Side-chain substitutions in a nanobody against a COQ10 START domain protein

An exposed β-strand poses an awkward chemical problem for a binder. Its backbone offers hydrogen bonds only to a partner that comes close in the right geometry, and its side chains must be accommodated at the same time. At this site on the coenzyme Q-binding protein COQ10 START domain-containing protein from a SAR86 cluster bacterium, those side chains mix acidic glutamates with aromatic rings, and a helix and a loop lie alongside.

The target sequence was: MPSNFNYEEFIAKDSKEVFELISNFEDYKNFLPGCTDSEILSRTKDYDIGRLNFNFFNKDYFIESRNSKMPTELNIKQLKGPFNSLDASWKVVEKDLGCLVIFSVEFNAPILLRPFMQQSLIDTFASKFISAFLKKVS

The starting binder was a 113-residue nanobody: DVQLVESGGGLVQPGGSLRLSCAASESSYRWQTMAWYRQGPGEQRELVAVIAIILAATYADSVKGRFTISRDNAKNMVYLLMSNLRPEDTAVYYCNRLSGSPWGQGTQVTVSS

In silico complex, binder last:
Amino acid sequence: MPSNFNYEEFIAKDSKEVFELISNFEDYKNFLPGCTDSEILSRTKDYDIGRLNFNFFNKDYFIESRNSKMPTELNIKQLKGPFNSLDASWKVVEKDLGCLVIFSVEFNAPILLRPFMQQSLIDTFASKFISAFLKKVS
Amino acid sequence: DVQLVESGGGLVQPGGSLRLSCAASESSYRWQTMAWYRQGPGEQRELVAVIAIILAATYADSVKGRFTISRDNAKNMVYLLMSNLRPEDTAVYYCNRLSGSPWGQGTQVTVSS
């Protein structure tokens, strides 16, 4: 069965400004924990192909992804990487007093990653990634 | 289906205080932004206070300095501490996810001398 994490945070800031910061994929290397590189490998009419490199525990990983960007939503689907599957999304919804940032991820981890799939570790990694994004936009 | 149950309302004199409580049926609400709304007689429901997960709480201008929103994730509870209440705070108060869920019945707050 896939694992998932869903998260919502209110930010007292303009929704368009927040989304531009969150959806700037090529900036991720400058603030995401463990991220050593982030780039767009190619652009098409319907989506971009992106690549993120990570170093965790002195081991290198990468994710190549299909990135679909809409006015208030960014969808990231793994094409190549360490998971059997990974689908993530950011959505920013305008609200009174600010906006609501919605992050969702669903993934299937292979046996190699199984020791890291305890819920407390998943929550810890997710919190660090989310906090980095929140620090960027706050 | 998720149910939110508001309580703690009542009749209070101007200048008084009340603490509203919101019980959520599911623990997943710890990862969601929660809010209090109110609806006065003949009015639309309005956002009063927002409690995020990591970032600071936010309040409507009409209640800043008088109301405090808080949460206890271990108990799946959200609270609204209302102080220095005014007649214009009279309303049915509702809690909800900021993203939206079915509304509960709310709790009536009446501020009258």

All structures and binding effects described here were computed, and none was measured. Residues are numbered sequentially along each chain, not by an antibody scheme. Each design was compared with the parent, meaning the best design up to that point.

In the starting model, binder W31 and T33 in CDR1 paired their backbones with target E8, while binder I53, I54 and L55 in CDR2 used theirs to hydrogen bond to target E9. Binder T33, V50, T58 and L98 gathered around target F10, and framework L47 rested against the target loop at D96 and L97.

The first design, L98N in CDR3, was strongly disfavored by the calculation. The leucine had packed against target F10, K95 and L100, with its backbone hydrogen bonded to K95. The asparagine variant could not be placed on the target with confidence, so its contacts are unknown. A polar amide is probably a poor replacement for leucine in such hydrophobic surroundings.

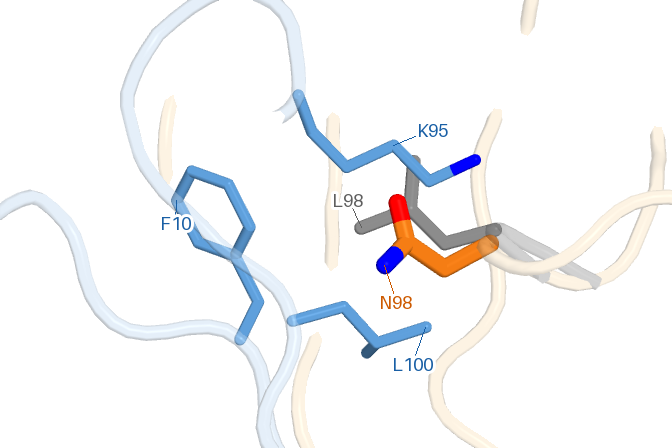
L98N laid onto the parent's pose near target F10, K95 and L100, with the old side chain gray, the new one orange and target residues blue. Here and below, any dashes link polar atoms that lie close in one sampled model; the text counts only contacts that most of the models share.

S28G/I53T was predicted to be advantageous and became the parent. Binder position 28 in CDR1 had no lasting target contact with either residue. In CDR2, I53 had packed against target Y7, whereas threonine hydrogen bonded to Y7 and E9 and kept the backbone bond to E9. A salt bridge also appeared between binder R97 and target E8. A hydroxyl plausibly suits these polar partners, although the two substitutions were not tested separately.

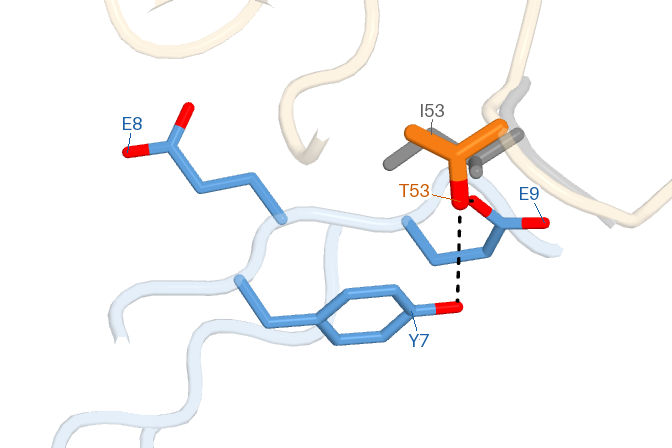
I53T beside target Y7, E8 and E9.

The calculation disfavored W31F on this parent. The CDR1 tryptophan had lain against target F5, Y7, D123 and S127, and the smaller phenylalanine kept all but S127. Nearby, binder T33 lost its hydrogen bonds to the backbone of target E8, and binder L55 shifted from target L134 to S138. The cost may have come from looser strand pairing more than from the ring's own contacts.

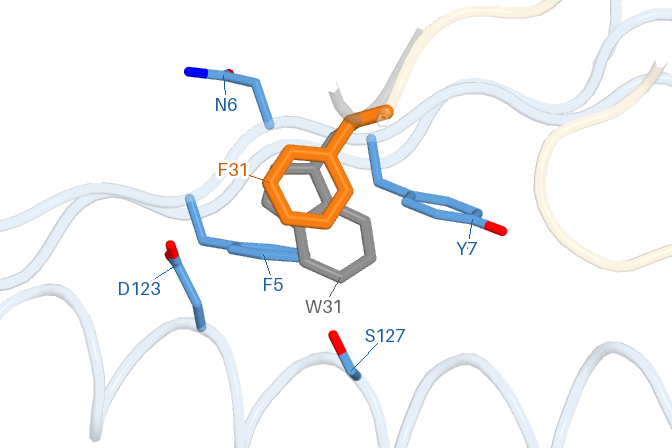
W31F among target F5, N6, Y7, D123 and S127.

W31Y/I54W was predicted to be severely damaging, and no reliable complex emerged. In the parent, binder W31 contacted both the strand and the helix, while I54 in CDR2 packed against target L134 and hydrogen bonded through its backbone to E9. Either the added hydroxyl at 31 or the much larger side chain at 54 could have been hard to accommodate.

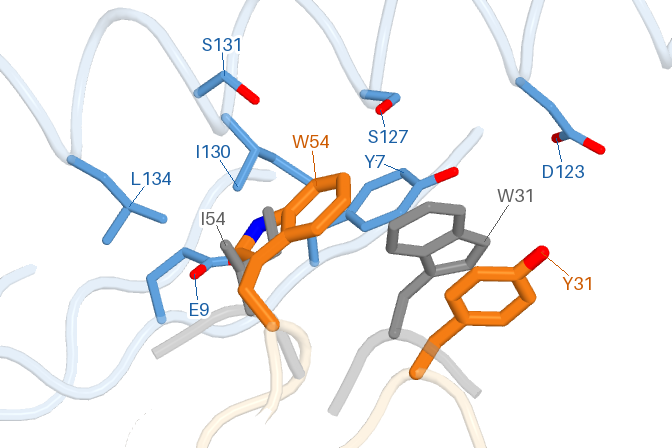
W31Y/I54W with target residues including Y7, E9, D123, I130 and L134.

The CDR2 pair T53S/Y59G was predicted to be tolerated, with no clear gain, so the parent was kept. Serine preserved the hydrogen bonding to target E9 but not to Y7, and binder Y59 had only grazed target L97. Binder Q32 gained contacts with target N6 and Y7, and binder T33 with E9, while packing was lost around target E9 and F10. These changes may have offset one another.

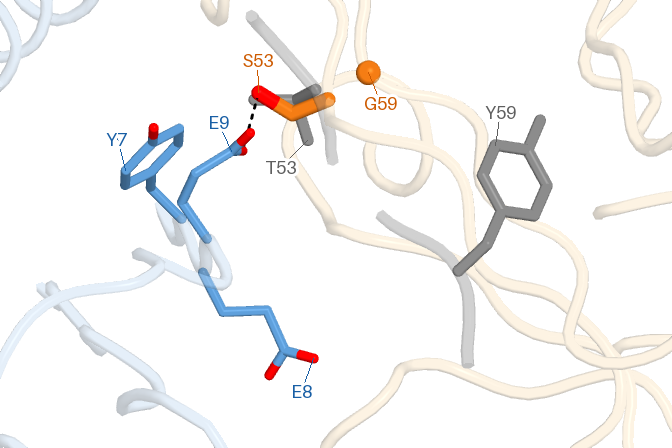
T53S/Y59G, with target Y7, E8 and E9 drawn.

T33S in CDR1 was strongly favored by the calculation and was carried forward. Serine kept the backbone pairing with target E8, the hydrogen bond to the F10 backbone and the packing on F10. It gave up threonine's side-chain bond to the E8 backbone but now packed against E9, and neighboring binder Q32 gained a hydrogen bond to the backbone of target N6. Removing a methyl group probably let the loop settle more comfortably against the strand while retaining a useful hydroxyl.

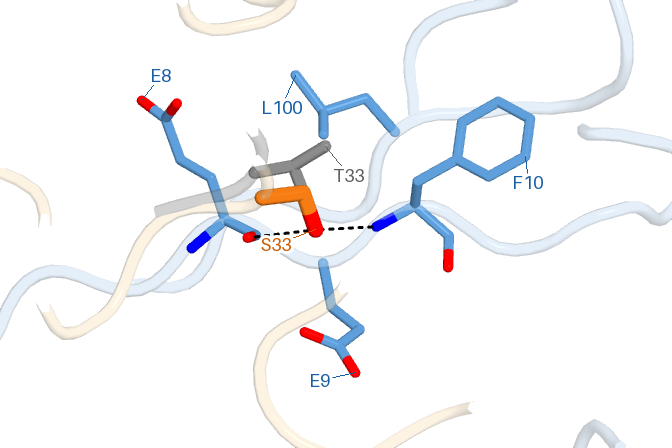
T33S next to target E8, E9, F10 and L100.

S33N/R97H was predicted to be damaging. Asparagine reached the backbone of target E8 and F10 and packed on E9 and L100, but the backbone pairing with E8 disappeared at both binder positions 33 and 31. Binder W31 also left target F5 and Y7. In CDR3, histidine lost the salt bridge that R97 had made with target E8. Crowding at the strand and loss of charge pairing were both plausible causes.

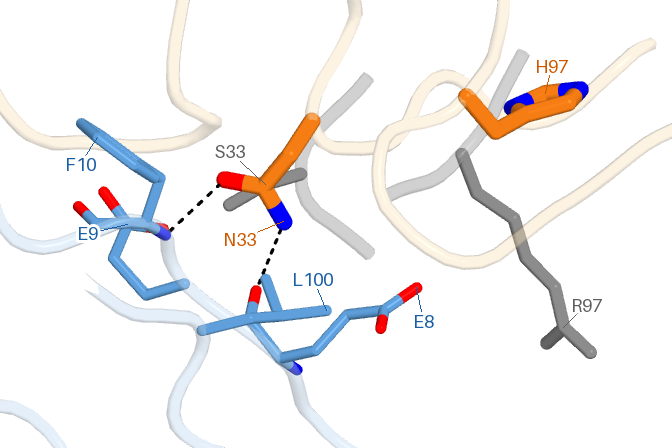
S33N/R97H with target E8, E9, F10 and L100.

The calculation heavily disfavored V50F/L55K in CDR2. Phenylalanine packed against target F10 as valine had, and position 55 had no steady contact as either leucine or lysine. Binder CDR3 gained contacts with target E8, but binder S33 lost its packing on E9 and its bond to the F10 backbone, and binder W31 lost target Y7. The larger ring may have pushed CDR1 out of place, though a contribution from the lysine could not be excluded.

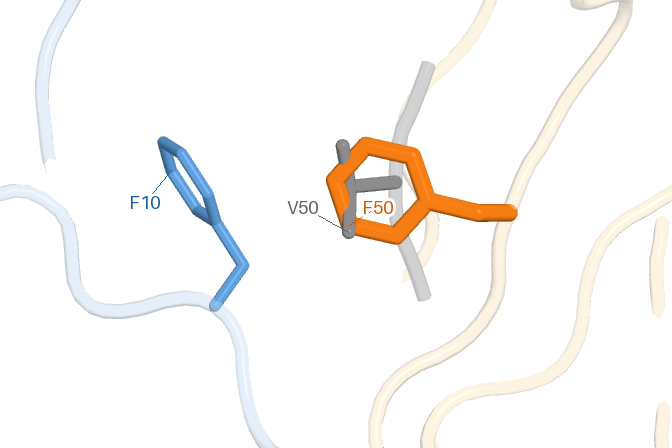
V50F against target F10.

L55V/R97P was predicted to be very damaging. Valine gained a backbone hydrogen bond to target E9 and packing on I11, but proline removed the salt bridge to target E8, and binder Q32 lost its contacts with target N6 and E8. Proline also lacks a backbone NH and could have distorted the base of CDR3. Whatever the valine contributed, its new contacts did not rescue the pair.

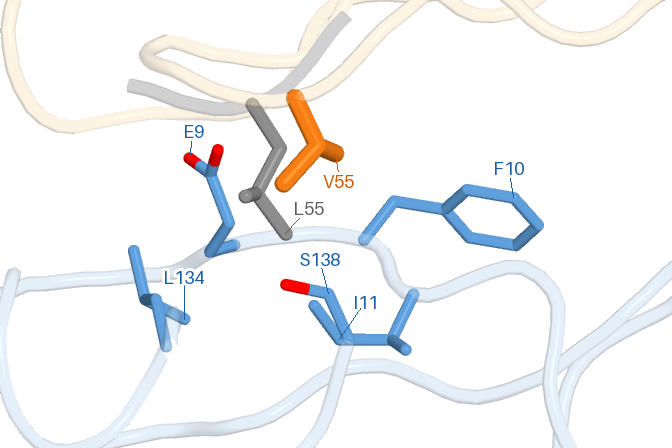
L55V near target E9, F10, I11, L134 and S138.

W31F, tried again on the parent that now carried S33, was predicted to be tolerated, about level with tryptophan, and was not adopted. Phenylalanine again kept target F5, Y7 and D123 and the backbone pairing with E8, losing only S127. This time no contacts were lost elsewhere. The same substitution can thus fare differently in different backgrounds, here perhaps because serine held the strand pairing more securely than threonine had.

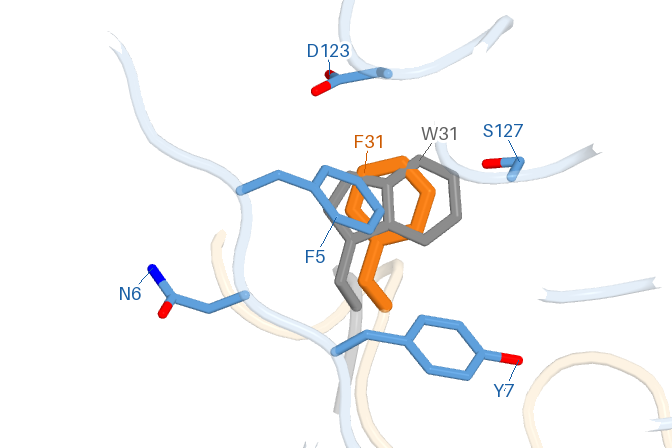
W31F on the S33 parent, with target F5, N6, Y7, D123 and S127.

L55F/L98D was strongly disfavored by the calculation and yielded no trustworthy binding geometry. Binder L55 had lacked a steady contact, whereas L98 had packed against target F10 and L100. Placing a carboxylate there would be expected to cost desolvation energy near an already acidic surface. This agreed with the L98N result, although the phenylalanine may have added to the damage.

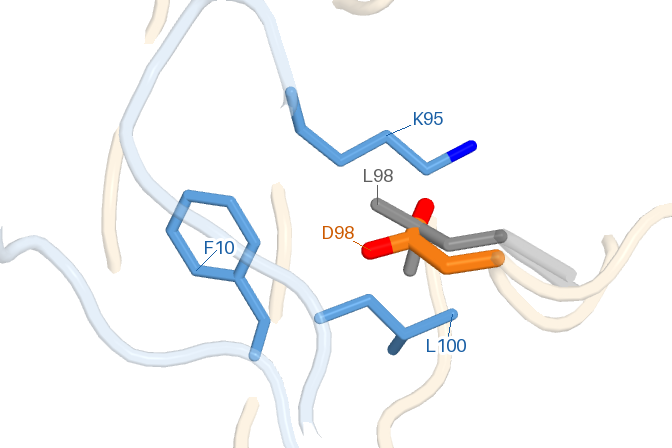
L98D beside target F10, K95 and L100.

R97Q alone was predicted to be damaging. Glutamine still reached target E8, but with a neutral hydrogen bond in place of the salt bridge, and no other contacts changed. This suggested that the positive charge itself mattered, consistent with the poor outcomes of the designs containing histidine or proline here.

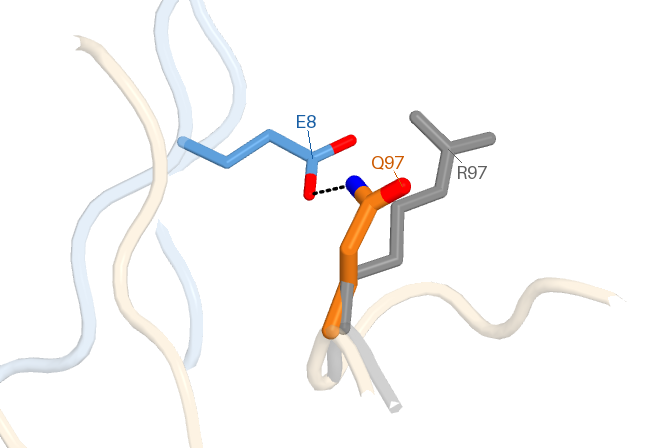
R97Q facing target E8.

The calculation favored W31F/Q32R, which became the parent. Phenylalanine made the same contacts as before. Arginine gave up the glutamine's hydrogen bond to the backbone of target N6, kept its packing on E8 and added a salt bridge to that glutamate. Because W31F alone had been neutral on the same parent, the gain most likely came from the arginine, which placed further positive charge beside target E8.

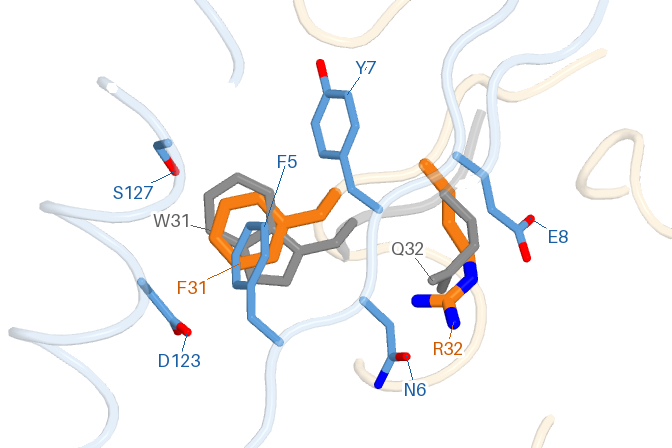
W31F/Q32R with target residues including F5, N6, Y7, E8 and D123.

L55G in CDR2 was predicted to be advantageous and was also retained. Neither residue had a steady target contact. Elsewhere, binder F31 moved from target D123 to A126 and I130, a more hydrophobic patch of the helix, while binder T53 lost its hydrogen bond to target Y7 and binder I54 its backbone bond to E9. Glycine may have relaxed the loop or removed an unneeded exposed side chain, but the contacts alone did not explain the gain.

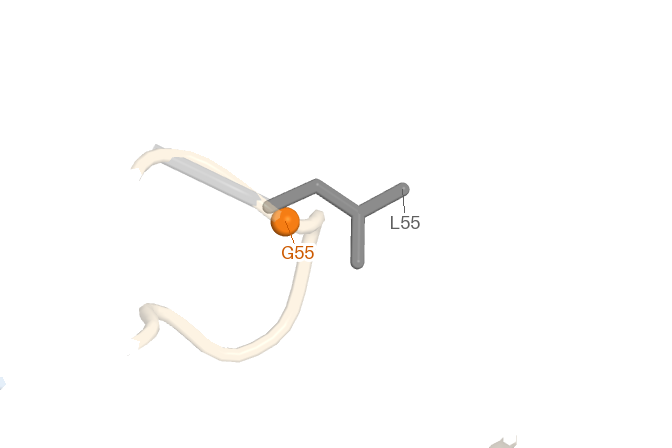
L55G, with no target residue close enough to be drawn.

S33T, a return to the starting residue, was strongly disfavored by the calculation. Threonine kept the hydrogen bonds to target E8, E9 and F10 and even added one to the E8 backbone, yet it lost serine's packing against E9 and F10. Serine had now been preferred in two backgrounds, which suggested that a close fit counted for more here than extra hydrogen bonding.

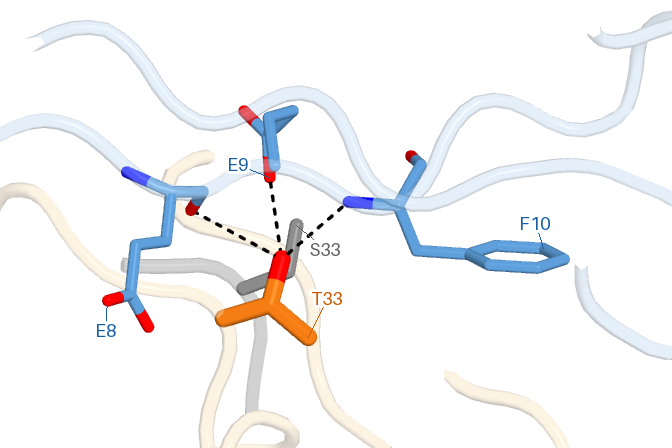
S33T alongside target E8, E9 and F10.

A57T was predicted to be damaging. This CDR2 position made no lasting target contact with either side chain, and the only change seen was that binder F31 no longer packed against target Y7. The branched residue may have altered the loop's shape, but any such mechanism remained uncertain.

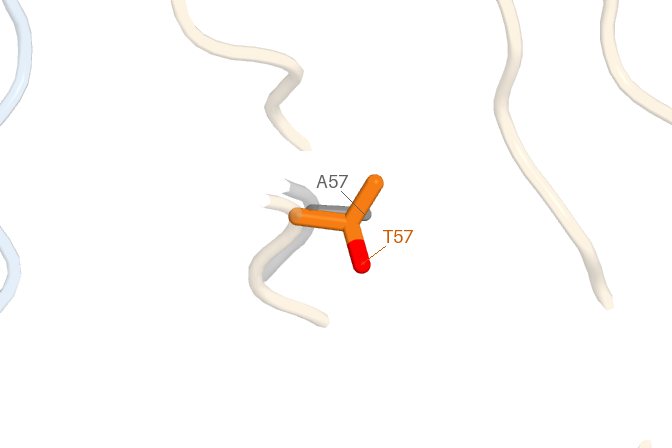
A57T, which has no target residue near enough to show.

The CDR1 pair R30K/S33K was predicted to be highly damaging, leaving no dependable model of the complex. Binder R30 had formed a salt bridge with target D123, and S33 had fitted closely against target E8, E9 and F10. Lysine preserves the charge at 30 but is far longer than serine, so crowding at 33 was the likelier cause, though it was not isolated.

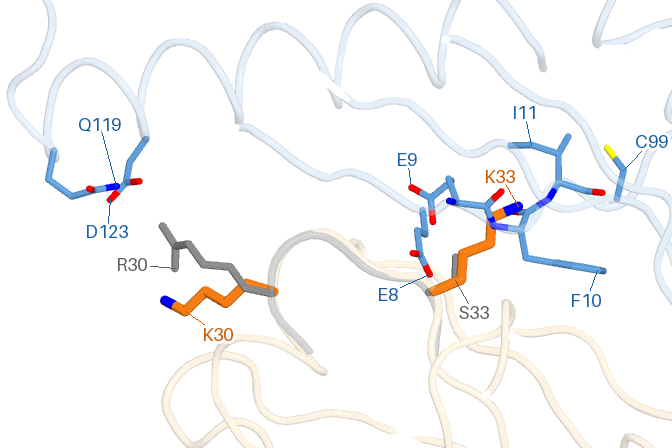
R30K/S33K laid onto the parent's pose, with target residues including E8, E9, F10 and D123.

The calculation strongly disfavored V50L. Leucine still packed against target F10, but binder T58 lost that ring and framework L47 lost target D96 and L97. As with the design containing V50F, a larger residue kept its own contact while others were lost, suggesting that it wedged the surfaces apart.

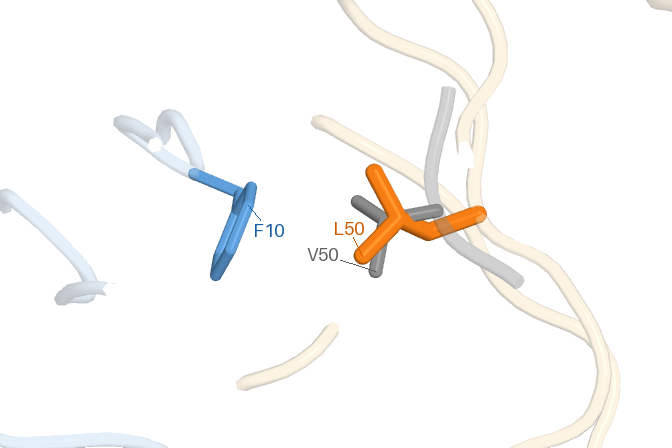
V50L against target F10.

The best design overall was the one obtained with L55G, carrying S28G/W31F/Q32R/T33S/I53T/L55G. It was strongly favored over the starting nanobody by the calculation, and its interface was predicted with confidence.

Its sequence was: DVQLVESGGGLVQPGGSLRLSCAASESGYRFRSMAWYRQGPGEQRELVAVIATIGAATYADSVKGRFTISRDNAKNMVYLLMSNLRPEDTAVYYCNRLSGSPWGQGTQVTVSS

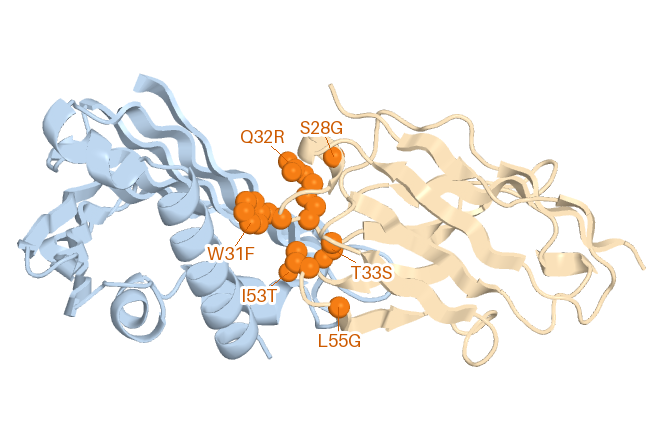
The final complex, with the target pale blue, the binder pale orange and the side chains that differ from the start as orange spheres.

For this target, the predictions favored a binder that lay close along the strand from Y7 to F10, pairing its backbone with E8 through positions 31 and 33. They favored serine at binder 33 and arginines at 32 and 97 to meet target E8, with binder S99 adding a hydrogen bond and binder R30 pairing with target D123. A small hydroxyl residue at binder 53 suited target E9. Binder 31 accepted tryptophan or phenylalanine, depending on background, against target F5, Y7 and the helix, and glycine was preferred to leucine at binder 55. Around target F10, the calculation favored valine at binder 50 and leucine at 98, flanked by binder T58 and by L47 on the target loop, while binder I54 covered target L134. The predictions argued against extra bulk at binder 33 or 50, a polar or acidic residue at 98, loss of the charge at 97 and threonine at 57.